Notes on a minibinder against the tryptophan face of a bacterial thioredoxin

An exposed tryptophan dominates this site. It sits in a loop of the target, just ahead of the Cys-Gly-Pro-Cys motif with which thioredoxin reduces disulfides, and it offers a broad, flat, greasy surface for a binder to cover. The target was a bacterial thioredoxin, and the binder was a 92-residue helical minibinder.

Target sequence: MATELNKTTFKSEIIDAKANALVDFYAPWCGPCRMMGPIIDSLAAKFPNAKIVKVNIDESPEIAEAYNVSVIPTLVFFKGGEAVNTQVGVVAEAELAKQIQEML
Starting binder sequence: QSVSERAKRLIREAHRKGLLLDYVTMALFSDVKLFEEMPDKDEFIRMREENIRAAEEMMRRARDEKGDKEAEERYRAMIAVMRRMLELFKSQ

Structure prediction before any mutation:
Amino acid sequence: MATELNKTTFKSEIIDAKANALVDFYAPWCGPCRMMGPIIDSLAAKFPNAKIVKVNIDESPEIAEAYNVSVIPTLVFFKGGEAVNTQVGVVAEAELAKQIQEML
Amino acid sequence: QSVSERAKRLIREAHRKGLLLDYVTMALFSDVKLFEEMPDKDEFIRMREENIRAAEEMMRRARDEKGDKEAEERYRAMIAVMRRMLELFKSQ
Repeated sequence: MATELNKTTFKSEIIDAKANALVDFYAPWCGPCRMMGPIIDSLAAKFPNAKIVKVNIDESPEIAEAYNVSVIPTLVFFKGGEAVNTQVGVVAEAELAKQIQEML
Repeated sequence: QSVSERAKRLIREAHRKGLLLDYVTMALFSDVKLFEEMPDKDEFIRMREENIRAAEEMMRRARDEKGDKEAEERYRAMIAVMRRMLELFKSQ
């Protein structure tokens, strides 16, 4: 299961750590997000050495604002703590797996 | 007027009244698009019921665990719209 980050842990684990990561910005009530959730959890299990996390934007609206997340789900790849690629909507597991391997 | 247009009007009216944040408004419009595209309407309805239950749990946590009345009111407004949309979707 992918770890959920809040404002504090996002700062420490992504920003301060200058992490390479995939972040799923979601809300539990969002239909397309619920389709993306199992895909993210599967990828987190398949790539245990990759930082694959999720942010509930209802709980952490400040993070969503900082990265201009105005539609959910939104997937953001981080490299060295900086956002480098943003994908809006549901993305196939195979496509994300390729991008995760490139990130590692 | 089609079910989709009636649902969109509900979303627009709630948004105009300041009841829905922007990302909520966009997510609800996405539900209308899914209704149009998804061939299994019974499965679509079940998914919407699950989404409403998830929203109700978030509202309960805002009220009972956080004492956040503003968040509780935002969830209440969102859920009211979701329920009205669900009734429209079921009418097809």

The tryptophan is Trp29 of the target. Around it lie Pro28, the loop Val69 to Ile72, and a polar, acidic edge made of Asn56, Asp58 and Glu59, with the basic Arg34 off to another side. In the starting model, three binder helices covered this surface. From the second helix, Tyr23 lay against the target's Trp29, Ile57 and Ile72 and hydrogen-bonded to its Asp58, while Val24 and Ala27 also covered Trp29. The third helix added Asn51, Ala54 and Ala55 against the same tryptophan, with Glu50 paired to Arg34 and Lys66 to Glu59. The fourth helix brought Met78 to Trp29 and Tyr75 to Asp58. All structures and outcomes in these notes were computed by a structure prediction model, not measured, and no experiment has confirmed any of them.

The first round made one substitution, Met58Glu, on the binder's third helix. It seemed, by prediction, inconsequential for binding, and the starting design stayed as the working design. Met58 had rested on the target's Pro28 and Glu59. Glu58 kept the proline contact but put a negative charge close to Glu59, which is also negative, and the neighboring Ala54 lost its own contact with Pro28. On those contacts alone a loss might have been expected, so they do not explain the even result.

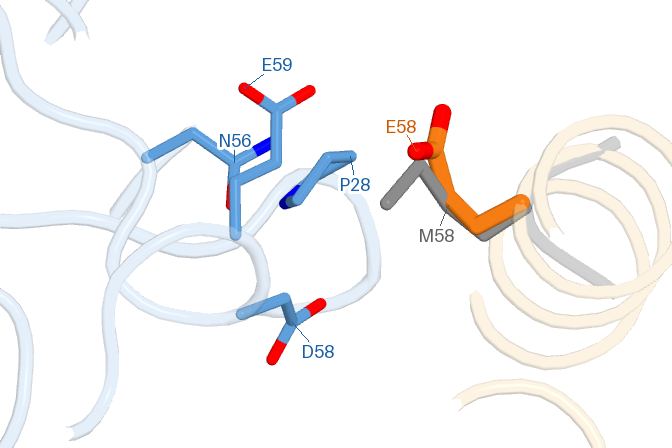
Met58Glu, with the old side chain in gray, the new one in orange and the target's Pro28, Asn56, Asp58 and Glu59 in blue. Each close-up shows one of several predicted models, with close polar atoms joined by dashes; only those that persist from model to model count as bonds in the text.

The next round combined Asp22Lys + Ser30Gly + Tyr75Phe, the first two on the second helix and the third on the fourth. With all three present, the binder's hold on the target was predicted to loosen, and the working design was kept. Lys22 gained a contact with the target's Ser70, where Asp22 had made no lasting one. Ser30 had only grazed Pro32, and Gly30 did not reach the target. Phe75 still lay against Asp58 but, lacking tyrosine's hydroxyl, no longer hydrogen-bonded to it. That missing bond may have contributed, though the three changes were not separated.

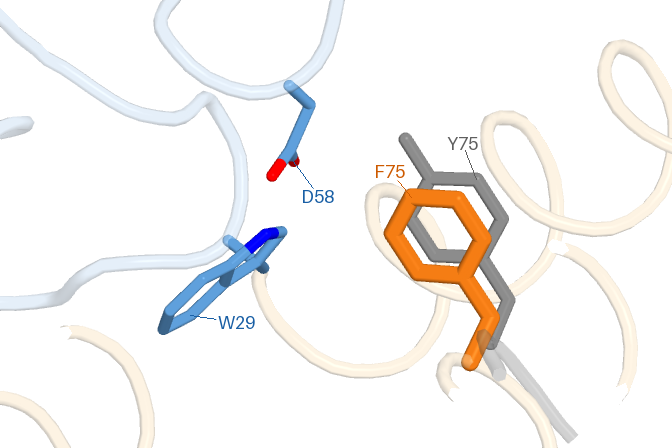
Tyr75Phe, shown with the target's Trp29 and Asp58.

Arg61Lys followed, on the outer part of the third helix. After this substitution the binder was predicted to show parity in affinity with the working design, which did not change. Arg61 had made only glancing contact with the target's Glu59, and Lys61 did the same. Both side chains are long and positively charged, so a like-for-like exchange at a marginal contact probably had little to alter.

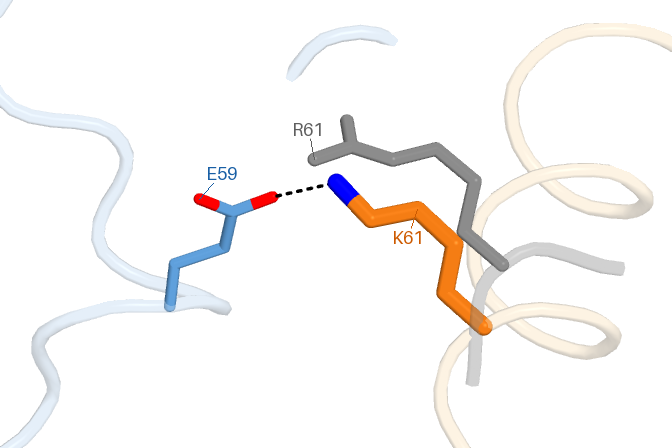
Arg61Lys, shown with the target's Glu59.

A round of three substitutions came next: Tyr23Phe + Met26Lys on the second helix and Ala54Asp on the third. Binding to the target was examined in the model for this variant, and the predicted result was a large loss relative to the working design, which was retained. The model did not settle on a trustworthy placement, so there were no new contacts to read. In the working design, Tyr23 covered Trp29, Ile57 and Ile72 and held Asp58, Met26 brushed Ser70 and Val71, and Ala54 lay against Pro28 and Trp29. Two of the changes put charge where the binder had been nonpolar, which may have hurt, but the share of each is unknown.

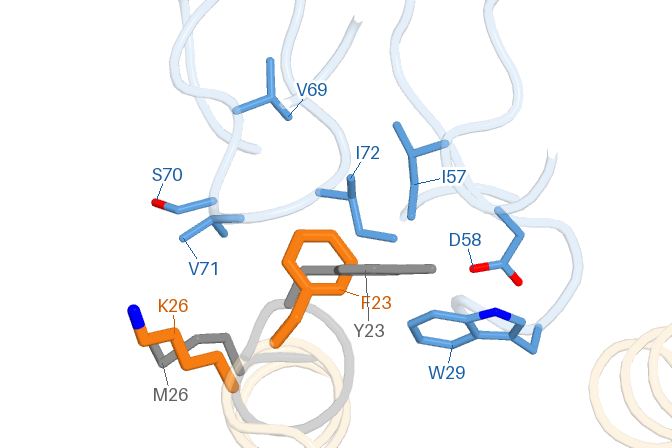
Tyr23Phe and Met26Lys, shown with the target's Trp29, Ile57, Asp58, Val69, Ser70, Val71 and Ile72.

Position 58 was then revisited with Met58Asn. This substitution seemed strongly unfavorable to binding in the prediction, and the working design stood. Met58 had been in contact with the target's Pro28 and Glu59; for Asn58 the model gave no dependable pose. Asparagine is shorter and more polar than methionine, so it may have covered the proline poorly, but without a reliable interface that remains a guess.

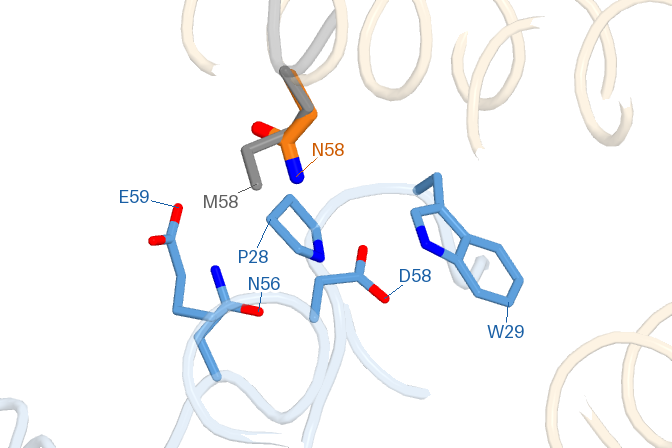
Met58Asn, shown with the target's Pro28, Trp29, Asn56, Asp58 and Glu59.

On the fourth helix, Met82Trp was tried alone. Provided this substitution was present, the binder's hold on the target was predicted to loosen greatly, and the working design was left as it was. Met82 had sat at the margin of the interface, just grazing Trp29. A tryptophan there might have been expected to stack on the target's own, yet the modelled complex lost its confident placement. The added bulk may not have fitted beside Trp29.

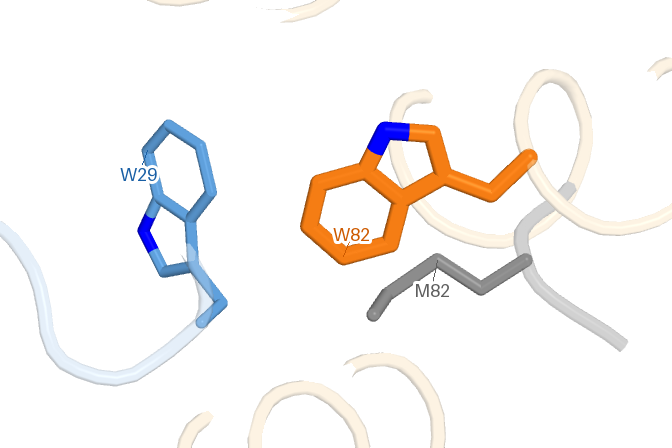
Met82Trp, shown with the target's Trp29.

Leu34Ile altered the end of the second helix, where the leucine had no lasting contact with the target. After the substitution, the binder was predicted to show a plain gain in affinity, and Leu34Ile was carried forward into the working design. Ile34 rested on the target's Pro32, a nonpolar contact that Leu34 had not made. The two side chains are the same size and differ only in where they branch, so a slightly better fit is a reasonable inference, no more.

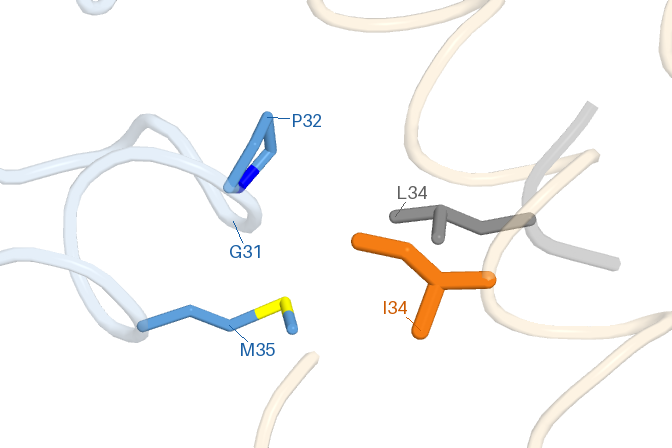
Leu34Ile, shown with the target's Gly31, Pro32 and Met35.

With Ile34 in place, Met58Asn was tested again. Binding was examined in the model on this new background, and the result was once more a large predicted loss relative to the working design, which was kept. As before, Met58's contacts with the target's Pro28 and Glu59 gave way to a model without a reliable pose. The repeat showed that the poor prediction for Asn58 did not depend on residue 34.

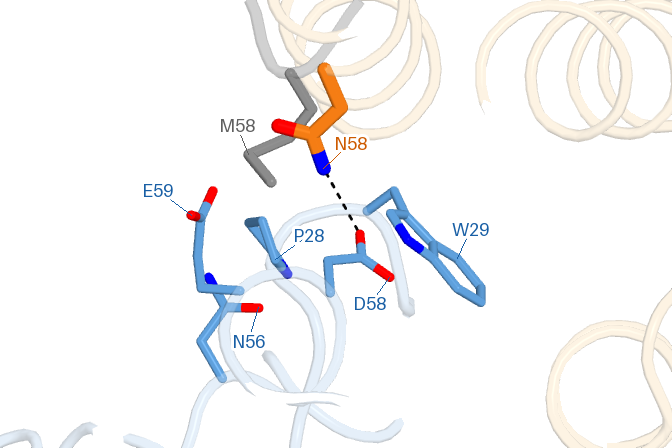
Met58Asn on the background carrying Ile34, shown with the target's Pro28, Trp29, Asn56, Asp58 and Glu59.

The following round joined Asp22Ala + Ile34Val + Tyr75Asn. Together they seemed, by prediction, highly unfavorable to binding, and none was kept. Asp22 had only skimmed the target's Ser70, Ile34 had rested on Pro32, and Tyr75 had both packed against and hydrogen-bonded to Asp58. No confident interface replaced these. Tyr75Asn removed an aromatic ring from an established contact and may have cost the most, but the round did not isolate it.

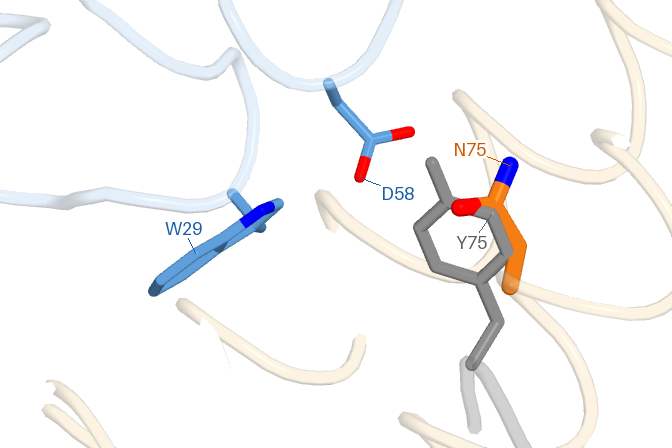
Tyr75Asn, shown with the target's Trp29 and Asp58.

Glu50Phe was next, on the third helix facing the target's Arg34. Provided Phe50 was present, the binder's hold was predicted to loosen, and the working design did not change. Glu50 had formed a salt bridge with Arg34 in the starting model but only grazed it in the current one, whereas Phe50 lay firmly against it. More contact therefore did not mean a better prediction. The likely drawback is charge: phenylalanine cannot offer the positive arginine a negative partner.

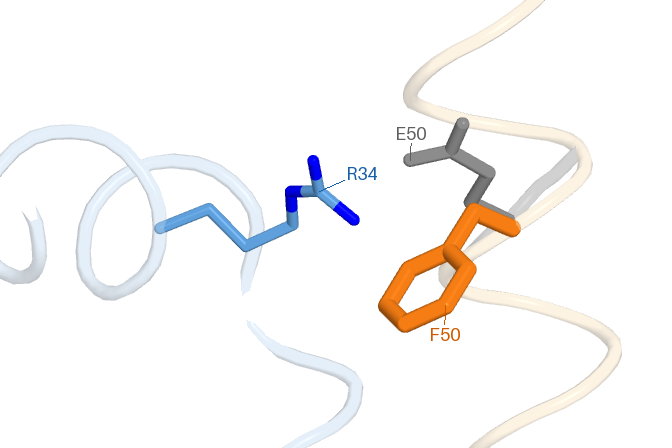
Glu50Phe, shown with the target's Arg34.

Lys66Arg was tried alone, farther along the same helix. After it, the binder was predicted to show parity in affinity with the working design, so the lysine stayed for the time being. Lys66 had formed a salt bridge with the target's Glu59, and in this model Arg66 made no lasting contact. The contacts do not explain why losing that bridge cost nothing.

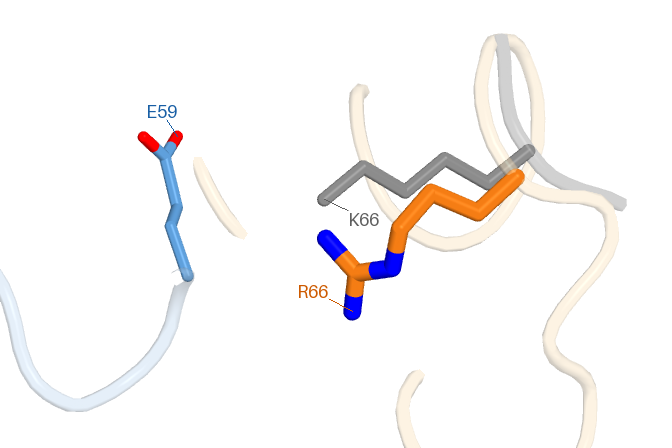
Lys66Arg, shown with the target's Glu59.

Then came a combination of Asp22Lys + Met58Glu + Lys66Arg. Binding to the target was examined in the model for this variant, and the predicted result was a plain gain over the working design, so all three substitutions were carried forward. Lys22 packed against the target's Ser70. Glu58 kept Pro28 and hydrogen-bonded to Asn56, though still close to the like-charged Glu59. Arg66 both packed against Glu59 and formed a salt bridge with it. Elsewhere, Tyr23 reached Ser70, Asn51 hydrogen-bonded to the backbone of Trp29, and Arg74 to the backbone of Asp58, while Ile34 lost Pro32 and Ala54 lost Pro28. The gain may reflect this richer polar network, but it belongs to the set. Met58Glu and Lys66Arg had each been neutral alone on earlier backgrounds, and Asp22Lys was never tried by itself.

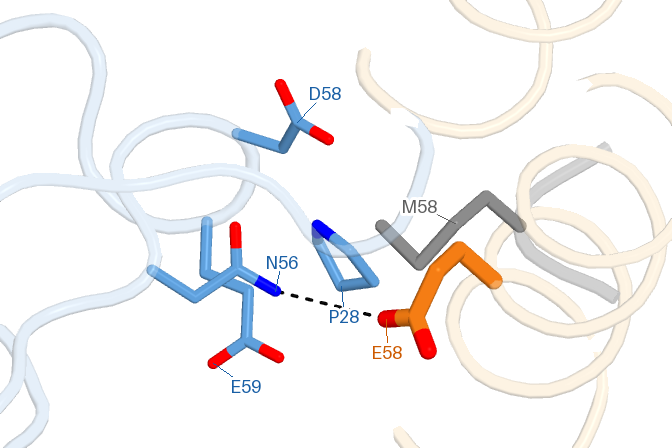
Met58Glu within the three-part combination, shown with the target's Pro28, Asn56, Asp58 and Glu59.

On this updated design, the next round made Lys22Arg + Tyr23Phe + Glu58Gln. The combination seemed strongly unfavorable to binding in the prediction, and the working design was kept. Arg22 only skimmed the target's Ser70, where Lys22 had packed. Phe23 still covered Trp29, Ile57, Ser70 and Ile72, but it lost Ala64 and the hydrogen bond to Asp58. Gln58 retained both Pro28 and Asn56 and removed the like charge near Glu59, which evidently did not rescue the variant. The missing tyrosine hydroxyl is a plausible cause, though not an isolated one.

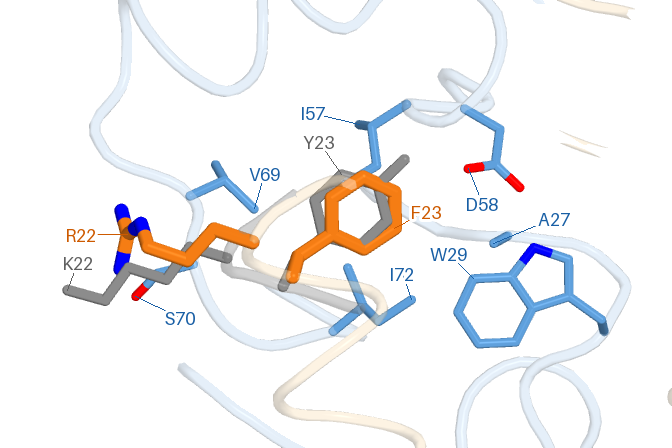
Tyr23Phe and Lys22Arg, shown with the target's Ala27, Trp29, Ile57, Asp58, Val69, Ser70 and Ile72.

Lys22Phe + Arg66Lys + Met78Tyr spread changes over all three helices. Provided these were present together, the binder's hold was predicted to loosen greatly, and the working design stayed. Lys22 had packed against the target's Ser70, Arg66 had paired with Glu59, and Met78 had covered Trp29. The variant had no dependable pose to compare. Lysine at 66 had served in earlier working designs, so the trouble may lie more with the two new aromatic residues, but the round cannot settle that.

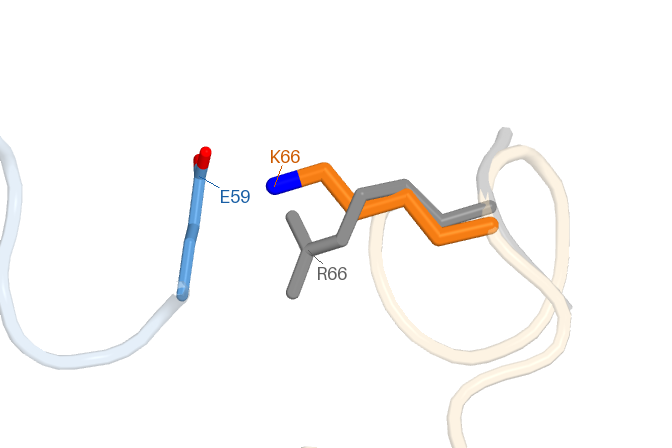
Arg66Lys laid onto the earlier design's pose, shown with the target's Glu59.

Arg74Tyr was made alone, on the fourth helix. After it, the binder was predicted to show a large loss in affinity relative to the working design, and arginine was retained. Arg74 had hydrogen-bonded to the backbone of the target's Asp58 and packed against Pro61. Tyr74 instead packed against Asp58 and hydrogen-bonded to it, leaving Pro61 uncovered. Contacts also disappeared nearby: Ala55 with Trp29, Glu58 with Asn56, and Arg66's packing against Glu59. Giving up a positive charge beside an acidic edge probably counted against it.

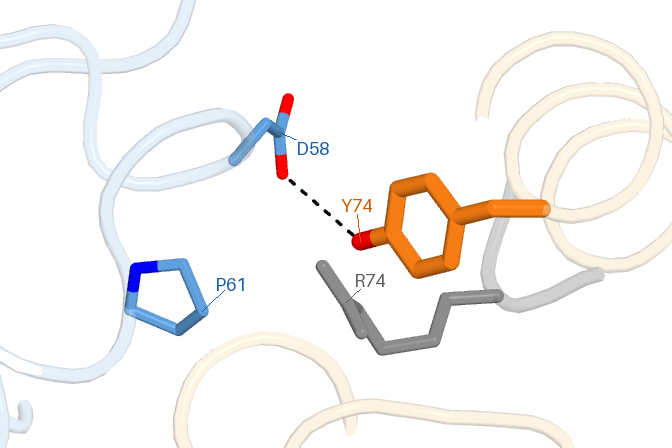
Arg74Tyr, shown with the target's Asp58 and Pro61.

Tyr23Met tested the central tyrosine by itself. Binding was examined in the model, and the result was a large predicted loss relative to the working design, which was left unchanged. Met23 still touched the target's Ile57, Ser70 and Ile72 and added Val69, but it gave up Trp29, Ala64 and the hydrogen bond to Asp58. Lys22 also lost Ser70, and Ala54 and Ala55 lost Trp29. Methionine is greasy enough for the pocket but has neither an aromatic ring nor a hydroxyl, which probably explains much of the loss.

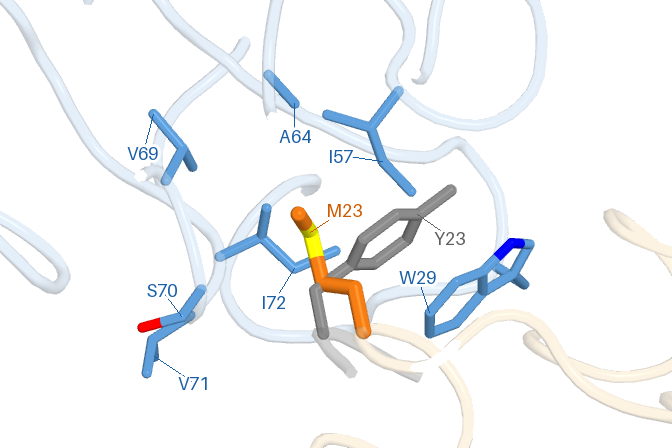
Tyr23Met, shown with the target's Trp29, Ile57, Ala64, Val69, Ser70, Val71 and Ile72.

The best design overall was therefore the one carrying Asp22Lys, Leu34Ile, Met58Glu and Lys66Arg, predicted to be far better than the start, with a confidently modelled interface.

Final binder sequence: QSVSERAKRLIREAHRKGLLLKYVTMALFSDVKIFEEMPDKDEFIRMREENIRAAEEEMRRARDERGDKEAEERYRAMIAVMRRMLELFKSQ

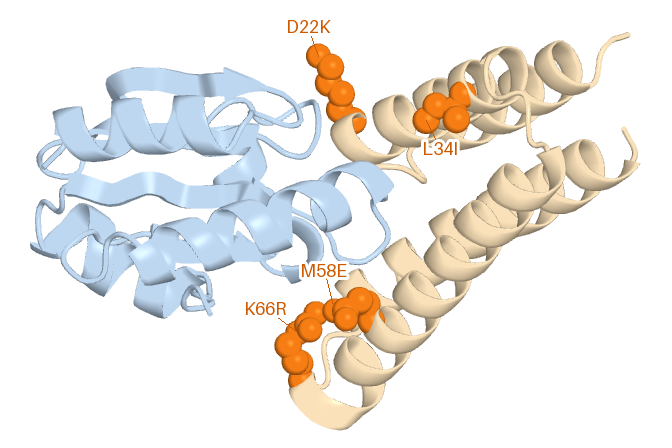
The whole final complex, with the target in pale blue, the binder in pale orange and the side chains that differ from the start as orange spheres.

What this target appears to want is a nonpolar cover over Trp29, bordered by side chains that answer its charged edge. The predictions favor tyrosine at binder position 23, the one residue that both covers Trp29 and hydrogen-bonds to Asp58. Methionine alone was predicted to be much worse there, and phenylalanine appeared only in combinations that fared badly. Tyrosine also looks preferable at 75, although its replacements were never tested alone. Small or nonpolar residues, namely Val24, Ala27, Ala54, Ala55 and Met78, complete the cover, and the predictions give no encouragement to placing a charge at 54 or a bulky tryptophan at 82.

Along the acidic edge, the predictions favor arginine at 74, while lysine and arginine both appear workable at 66, facing Glu59. Glutamate at 50 was preferred to phenylalanine opposite Arg34. At 58, methionine and glutamate were both acceptable and asparagine was poor on two backgrounds; glutamate's value may depend on its companions. Lysine at 22 belongs to a favorable set but has no proven credit of its own. Isoleucine at 34 was favored over leucine, yet its contact with Pro32 later vanished while the prediction improved, a reminder that a single contact seldom accounts for a whole result.